Side-chain swaps in a nanobody against a nucleotidyltransferase

The target is a nucleotidyltransferase, or possibly one domain of it: MSLELGSLEKAIEALGRSLRVIEAESDSANSDLIETLRAGVVQNFEVAYEQSWKMMKRWLEANVGSVEVDGVTRRQLFRLCHESRLIDDVDAWMGFHKSRNETSHTYDAETADDVFNMAKVFLPAATDVLSRIAARND

The binder is a nanobody, which starts as: EVQLVESGGRLVRTGGSLRLSCAASGSITDDMVYGWFRQAPGKEREVVALIFAGSSLTWHADFVKGRFTISRDNAKNTVYLQMNSLKPEDTAVYYCAAKDLDERKRYWGQGTQVTVSS

Predicted complex (target, then binder):
Amino acid sequence: MSLELGSLEKAIEALGRSLRVIEAESDSANSDLIETLRAGVVQNFEVAYEQSWKMMKRWLEANVGSVEVDGVTRRQLFRLCHESRLIDDVDAWMGFHKSRNETSHTYDAETADDVFNMAKVFLPAATDVLSRIAARND
Amino acid sequence: EVQLVESGGRLVRTGGSLRLSCAASGSITDDMVYGWFRQAPGKEREVVALIFAGSSLTWHADFVKGRFTISRDNAKNTVYLQMNSLKPEDTAVYYCAAKDLDERKRYWGQGTQVTVSS
């Protein structure tokens, strides 16, 4: 079964580019520019996280079965992904989930900083998932 | 409530090594993310490294890549920063931080001074 990975690839690339851009501006005195770049990273994290877990769900539906995946919680989804060797760390992916949810209700500077830092940890984890899915995308 | 106490900062020569410790106490959970941050005089505080409490997943800033390593001893609730190949530009106050993902709260230690001499 072959999955369309283009949207996930683009989301991960956008996150990676936004992190590289803000790193290049790390010495800037322009606080409005830095704040804008941080907001962009946070938004790219949100999109990449959503695309990642949805792609993992589609993979499980195609390779494990729709019955096993239907109606599961996000934690149960990540446990199934771990069992299928798509991820190595359920607790980390639950951490990404909690960080994504943090911005849904309240968006302030402290929350943005915390999610921004989580995005740094997320990028290599999402890149790894994409790699694993791509290698098994027959 | 979470309390973080850093230790181990001192004066070292360029090329030297140093290990920082951050003892965490209070309402510790496996849903914590720990970090080391630093602030040099006249500069903004910047993230150095991050680690999940419940896993081995870590991240390190590019400016310390290959030189610094974050780790955690779960039994002692202690986060470490092993600092090798130290440079004068690593001179800063180093802060331990923790984010409780369930409570959505961030905690800071008081900081420990690291000074790297030429």

The site is mostly helical. The binder's CDR2 loop covers a hydrophobic patch formed by target Ala92, Phe96, Met118 and Val121, while CDR1 and CDR3 meet charged target residues: Lys98, Glu102, Glu110 and Asp114. Numbering runs sequentially along each chain, not by an antibody scheme.

Every structure and every effect on binding here comes from computation rather than experiment. Each mutant is built on, and compared with, the best design so far, called the reference.

1. What does Arg104→Tyr do in CDR3? The mutant is predicted to bind more tightly and becomes the reference. Arginine rests against target Glu102, and the tyrosine keeps that contact while also reaching target His105. Its ring may fit this stretch of helix well, though one comparison cannot establish the cause.

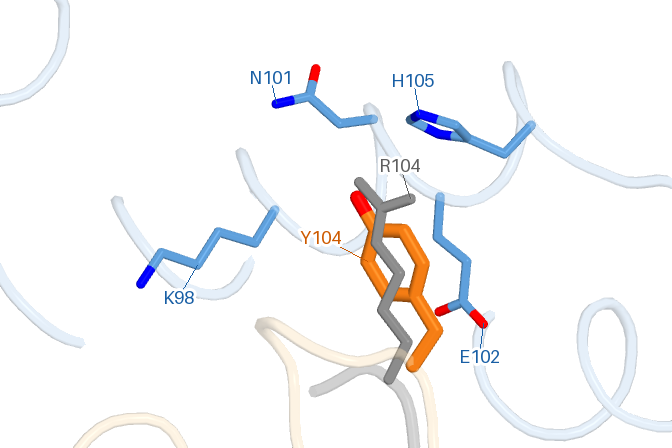
Arg104→Tyr beside target Lys98, Glu102 and His105, with the old side chain gray, the new one orange and target residues blue. Throughout, dashed lines are the polar contacts of just the one model drawn; the text follows the consensus of the predictions, so the two can differ.

2. How does Leu101→Ile/Asp102→Met fare in the same loop? Predicted binding is far weaker, and the reference stands. Leucine lies against target Gly95, Lys98 and Met118, and aspartate forms a salt bridge with that lysine. The mutant cannot be placed reliably on the target, so altered branching, lost charge or both could be responsible.

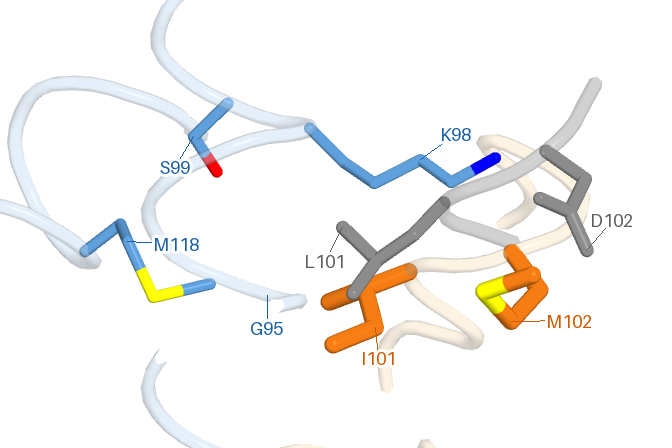
Leu101→Ile/Asp102→Met near target Gly95, Lys98 and Met118.

3. What about Ser55→Lys/Tyr104→Asn, spanning CDR2 and CDR3? This pair is predicted to bind far more weakly and is dropped. Lysine loses the serine's hydrogen bond to target Asp89 and finds no lasting partner, while asparagine trades the ring's packing for a hydrogen bond to target Glu102. Binder Lys99 also loses its salt bridge to that glutamate, and binder Leu101 leaves target Lys98. Neither swap can be blamed alone.

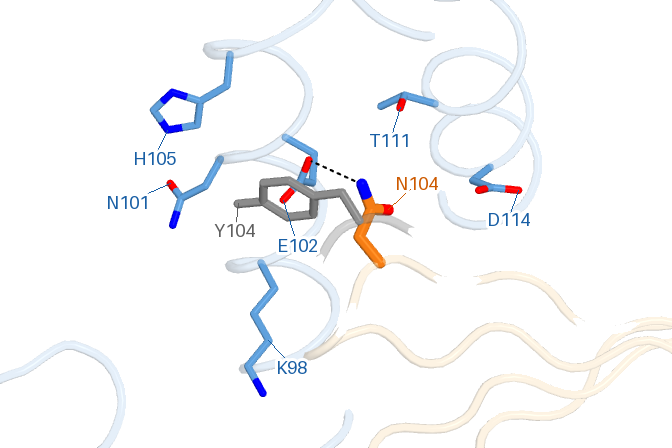
Tyr104→Asn near target Lys98, Glu102 and His105.

4. What happens when two side chains shrink, in Phe52→Leu/Tyr104→Gly? Predicted binding is about the same, so the reference stays. In CDR2, leucine still covers target Ala92, Met118 and Val121, though it misses Phe96. Glycine only grazes target Glu102, and binder Arg106 stops packing against target Asp114. Neither ring appears indispensable, at least in this combination.

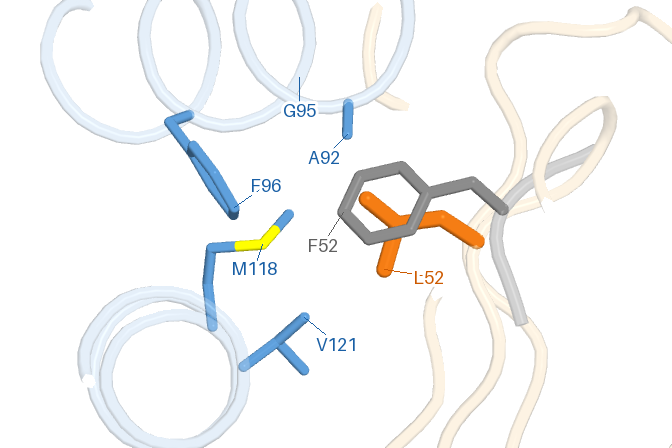
Phe52→Leu among target Ala92, Phe96, Met118 and Val121.

5. Where does Leu50→Val/Gly54→Glu, within CDR2, leave the design? It is predicted to bind far more weakly, and both swaps are discarded. Leucine sits against target Asn117 and Val121, and glycine just brushes target Asp91. No dependable model of the mutant complex emerges. Valine may be too short, or glutamate may be repelled by the aspartate.

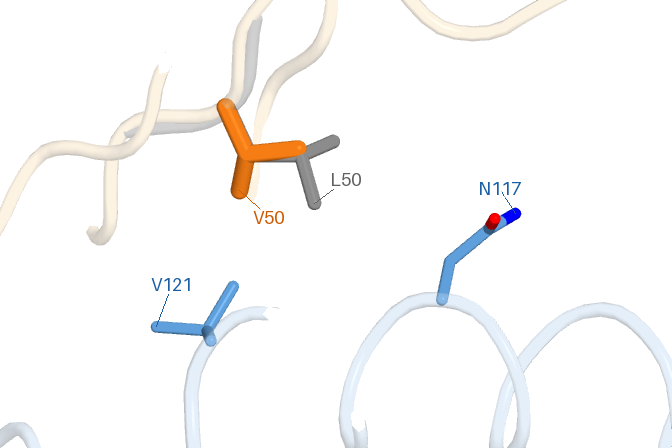
Leu50→Val, laid onto the reference's pose, near target Asn117 and Val121.

6. What follows from Lys99→Trp in CDR3? Far weaker binding is predicted, so lysine stays. It forms salt bridges with target Glu102 and Asp114, which a bulky, neutral tryptophan cannot do. That probably explains the loss, although the mutant has no trustworthy pose to inspect.

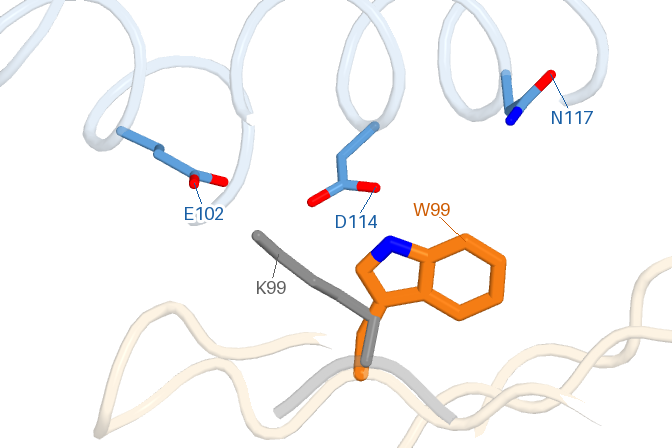
Lys99→Trp, overlaid on the reference's pose, near target Glu102 and Asp114.

7. How does the design respond to Val33→Phe in CDR1? It is predicted to bind more tightly, and the swap is carried forward. Valine scarcely reaches target Met118, whereas phenylalanine presses against Asn117, Met118 and Val121. Binder Leu50 also gains contact with target Lys120, and binder Phe52 with target Gly95. The larger side chain seems to fill spare room over the hydrophobic patch.

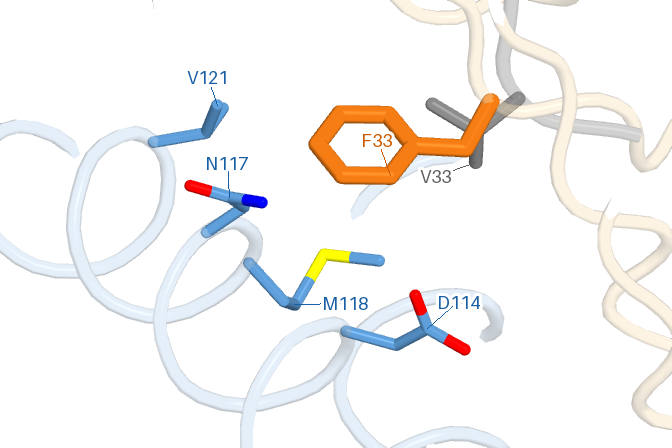
Val33→Phe facing target Asn117, Met118 and Val121.

8. What comes of removing a CDR3 charge with Asp102→Leu? Predicted binding hardly moves, and the reference keeps aspartate. The salt bridge to target Lys98 gives way to packing against the same residue. Lysine has a long hydrocarbon stem, so a nonpolar contact may compensate, or the bridge may simply contribute little.

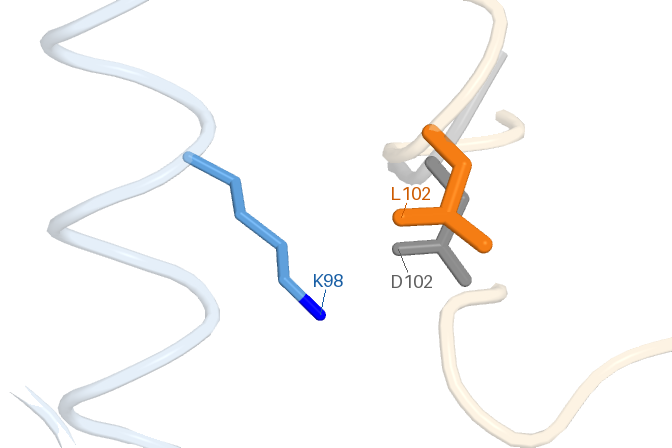
Asp102→Leu beside target Lys98.

9. And if two CDR2 residues grow, in Gly54→Ile/Ser55→Arg? The mutant is predicted to bind about as tightly and is not kept. Isoleucine merely skims target Asp89, and arginine gives up the serine's hydrogen bond to it without settling elsewhere. Binder Ala53 gains contact with target Ala92 as binder Leu50 loses target Val121. That hydrogen bond therefore looks dispensable here.

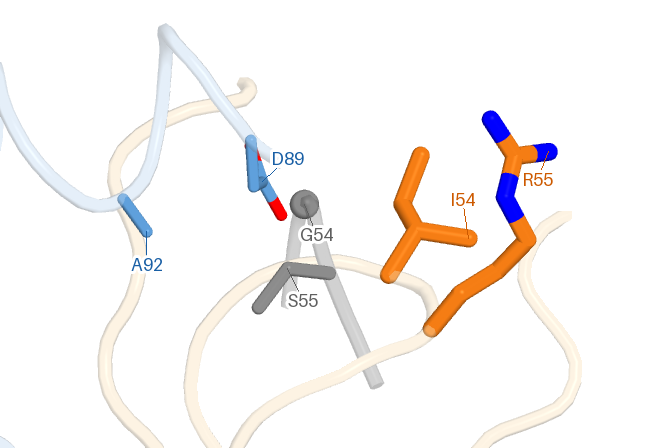
Gly54→Ile/Ser55→Arg near target Asp89 and Ala92.

10. What is the effect of Leu101→Lys in CDR3? The mutant is predicted to bind far more weakly, so leucine remains. Its neighbours are target Gly95, Lys98 and Met118. A lysine there would plausibly bury a charge against methionine and beside another positive charge, but this is inference, since the mutant's placement is uncertain.

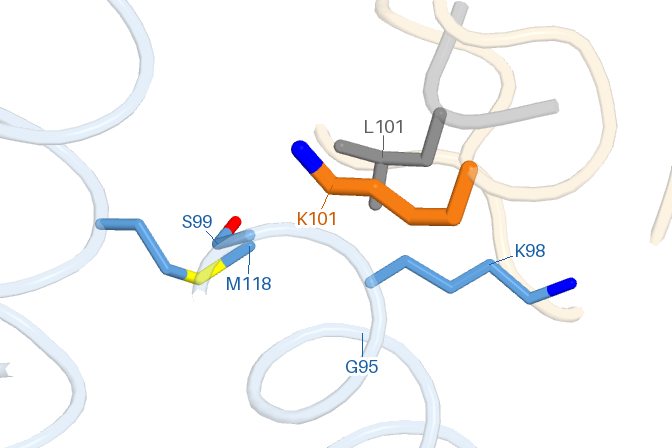
Leu101→Lys near target Gly95, Lys98 and Met118.

11. Does dropping a hydroxyl with Tyr104→Phe matter? Predicted binding is essentially unchanged, and tyrosine is retained. In the current reference it touches target Lys98 and Glu102 and hydrogen-bonds to the lysine's backbone. Phenylalanine keeps only the glutamate contact, while binder Ser56 gains a backbone hydrogen bond to target Asp89. The hydroxyl seems to bring little net benefit.

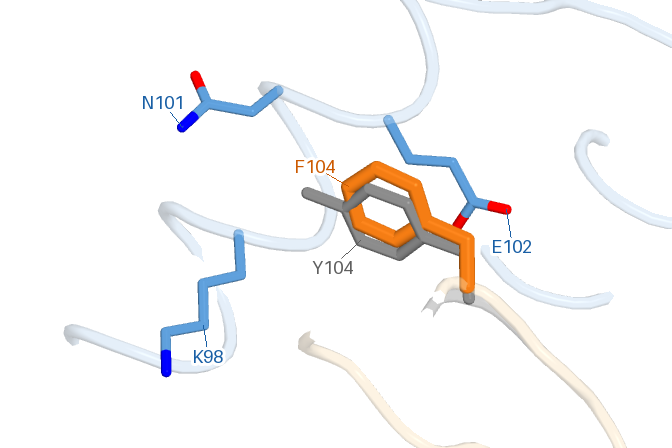
Tyr104→Phe beside target Lys98, Asn101 and Glu102.

12. How does Gly54→Ser/Ser56→Pro play out in CDR2? Tighter binding is predicted, making this the new reference. Serine settles against target Asp91, which glycine hardly reached, and proline stays at the fringe of target Asp89. Binder Ser55 gains contact with target Ala92, though binder Phe52 loses target Gly95 and binder Tyr104 its bond to the target backbone. Replacing glycine and adding proline may both stiffen the loop, but their contributions cannot be separated.

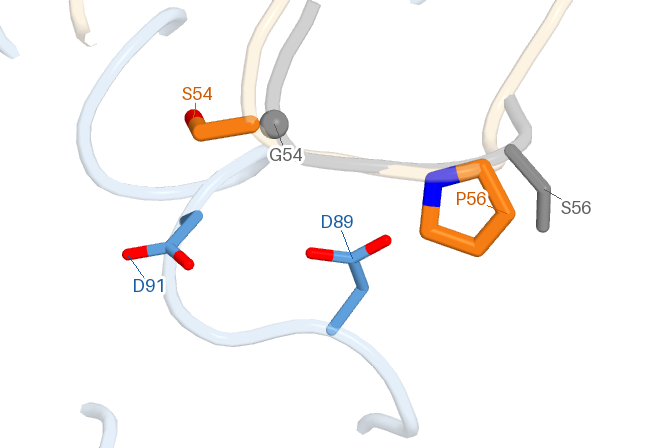
Gly54→Ser/Ser56→Pro near target Asp89 and Asp91.

13. What does a longer acid do, in Asp102→Glu? It leaves predicted binding about level, and the reference holds. Either acid forms the salt bridge with target Lys98, whose flexible side chain probably accommodates the extra length.

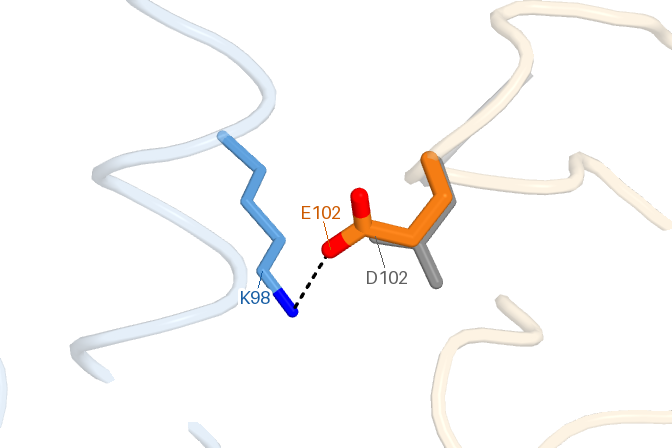
Binder Asp102→Glu beside target Lys98.

14. What should we expect from Ser54→Arg/Asp102→Thr? Binding is predicted to stay much the same, and neither swap is adopted. Arginine adds a salt bridge to the packing against target Asp91, while threonine loses the one to target Lys98. Binder Tyr104 regains its contacts with that lysine, and binder Leu101 meets target Gly95. The gains and losses may cancel, or each may be small.

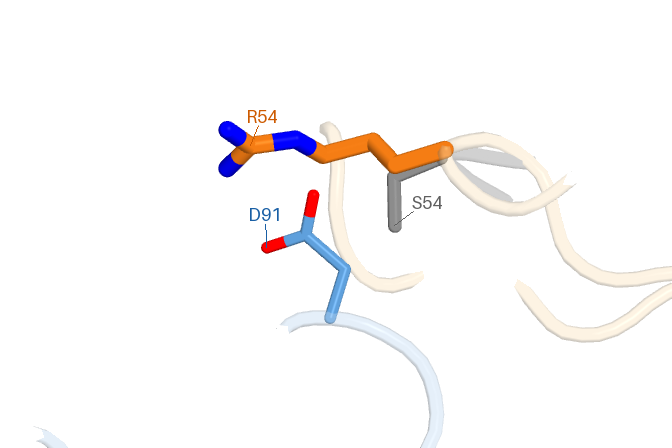
Ser54→Arg beside target Asp91.

15. How about Trp59→Asp/Arg106→Tyr, in CDR2 and CDR3? This mutant is predicted to bind far more weakly and is set aside. Tryptophan lies across target Lys120 and Val121, while arginine rests against target Glu110 and pairs with Asp113 and Asp114. The swaps remove both a broad nonpolar surface and a complementary charge. With no credible pose for the mutant, their shares of the loss are unknown.

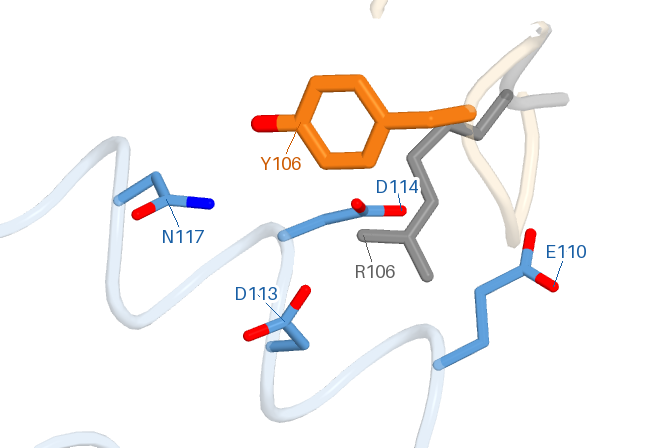
Arg106→Tyr, superimposed on the reference's pose, near target Glu110, Asp113 and Asp114.

16. What if Tyr104→Arg restores the starting residue? No real change in binding is predicted, so tyrosine stays. It now contacts only target Glu102, whereas arginine reaches His105 as well. The contacts do not explain why tyrosine's earlier advantage has gone; it may depend on the rest of the binder.

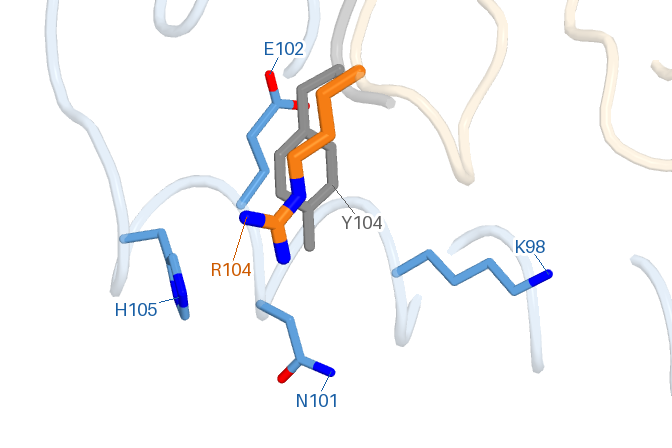
Tyr104→Arg near target Glu102 and His105.

17. What does Trp59→Glu do on its own? The mutant is predicted to bind more weakly, and tryptophan is kept. Glutamate still touches target Lys120 and Val121, and binder Arg106 gains a salt bridge with target Glu110. Yet the new acid forms no salt bridge with the lysine, and it probably covers the valine less well than a broad ring does.

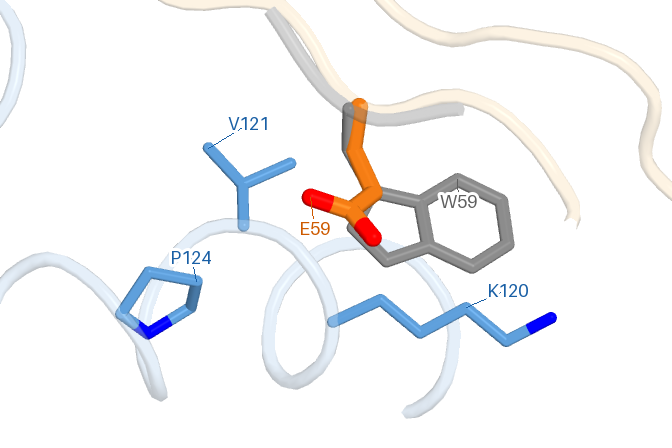
Trp59→Glu near target Lys120, Val121 and Pro124.

18. Where does Phe33→Ser in CDR1 lead? Predicted binding is far weaker, and the reference is unchanged. The ring spans target Asn117, Met118 and Val121, and a small polar serine would likely leave that surface uncovered. The mutant's pose is unresolved, but this reading also fits phenylalanine's advantage over valine.

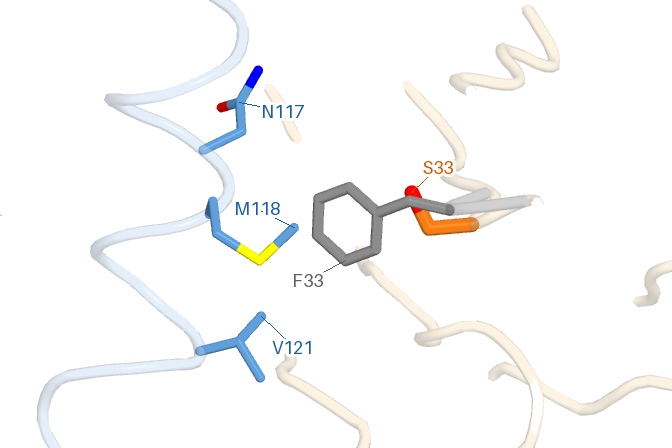
Phe33→Ser, laid onto the reference's pose, near target Asn117, Met118 and Val121.

The best design overall is mutant 12, which carries Val33→Phe/Gly54→Ser/Ser56→Pro/Arg104→Tyr and is predicted to bind far more tightly than the start, with a confidently modelled interface. Its sequence is: EVQLVESGGRLVRTGGSLRLSCAASGSITDDMFYGWFRQAPGKEREVVALIFASSPLTWHADFVKGRFTISRDNAKNTVYLQMNSLKPEDTAVYYCAAKDLDEYKRYWGQGTQVTVSS

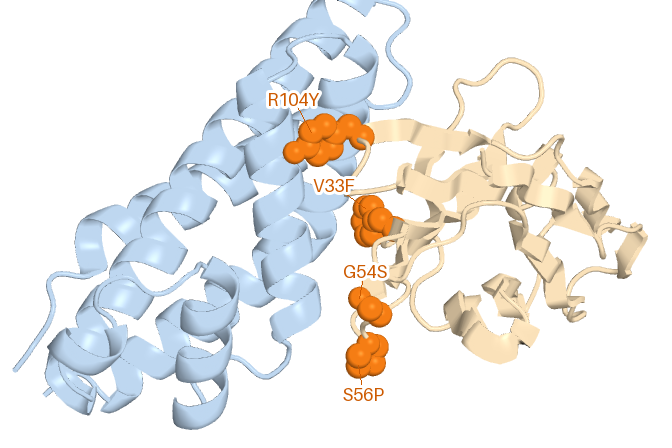
The whole final complex, with the target pale blue, the binder pale orange and the side chains that differ from the start as orange spheres.

So what does this target want? The predictions favor hydrophobic cover around target Met118 and Val121, supplied by binder Phe33, Trp59 and Leu101. Binder Leu50 and Phe52 share that surface, but both change only in paired swaps, where leucine appears acceptable at 52. Facing the acids around target Asp114, they favor positive side chains: binder Lys99 and, less certainly, Arg106. Near target Asp89 and Asp91, they favor binder Ser54 and Pro56 together.

Binder positions 102 and 104 accept varied side chains, so a visible salt bridge or hydrogen bond need not carry the interface. The swaps to avoid, on these predictions, are a small polar residue at binder position 33, an acid at 59, a bulky neutral ring at 99 and a positive charge at 101.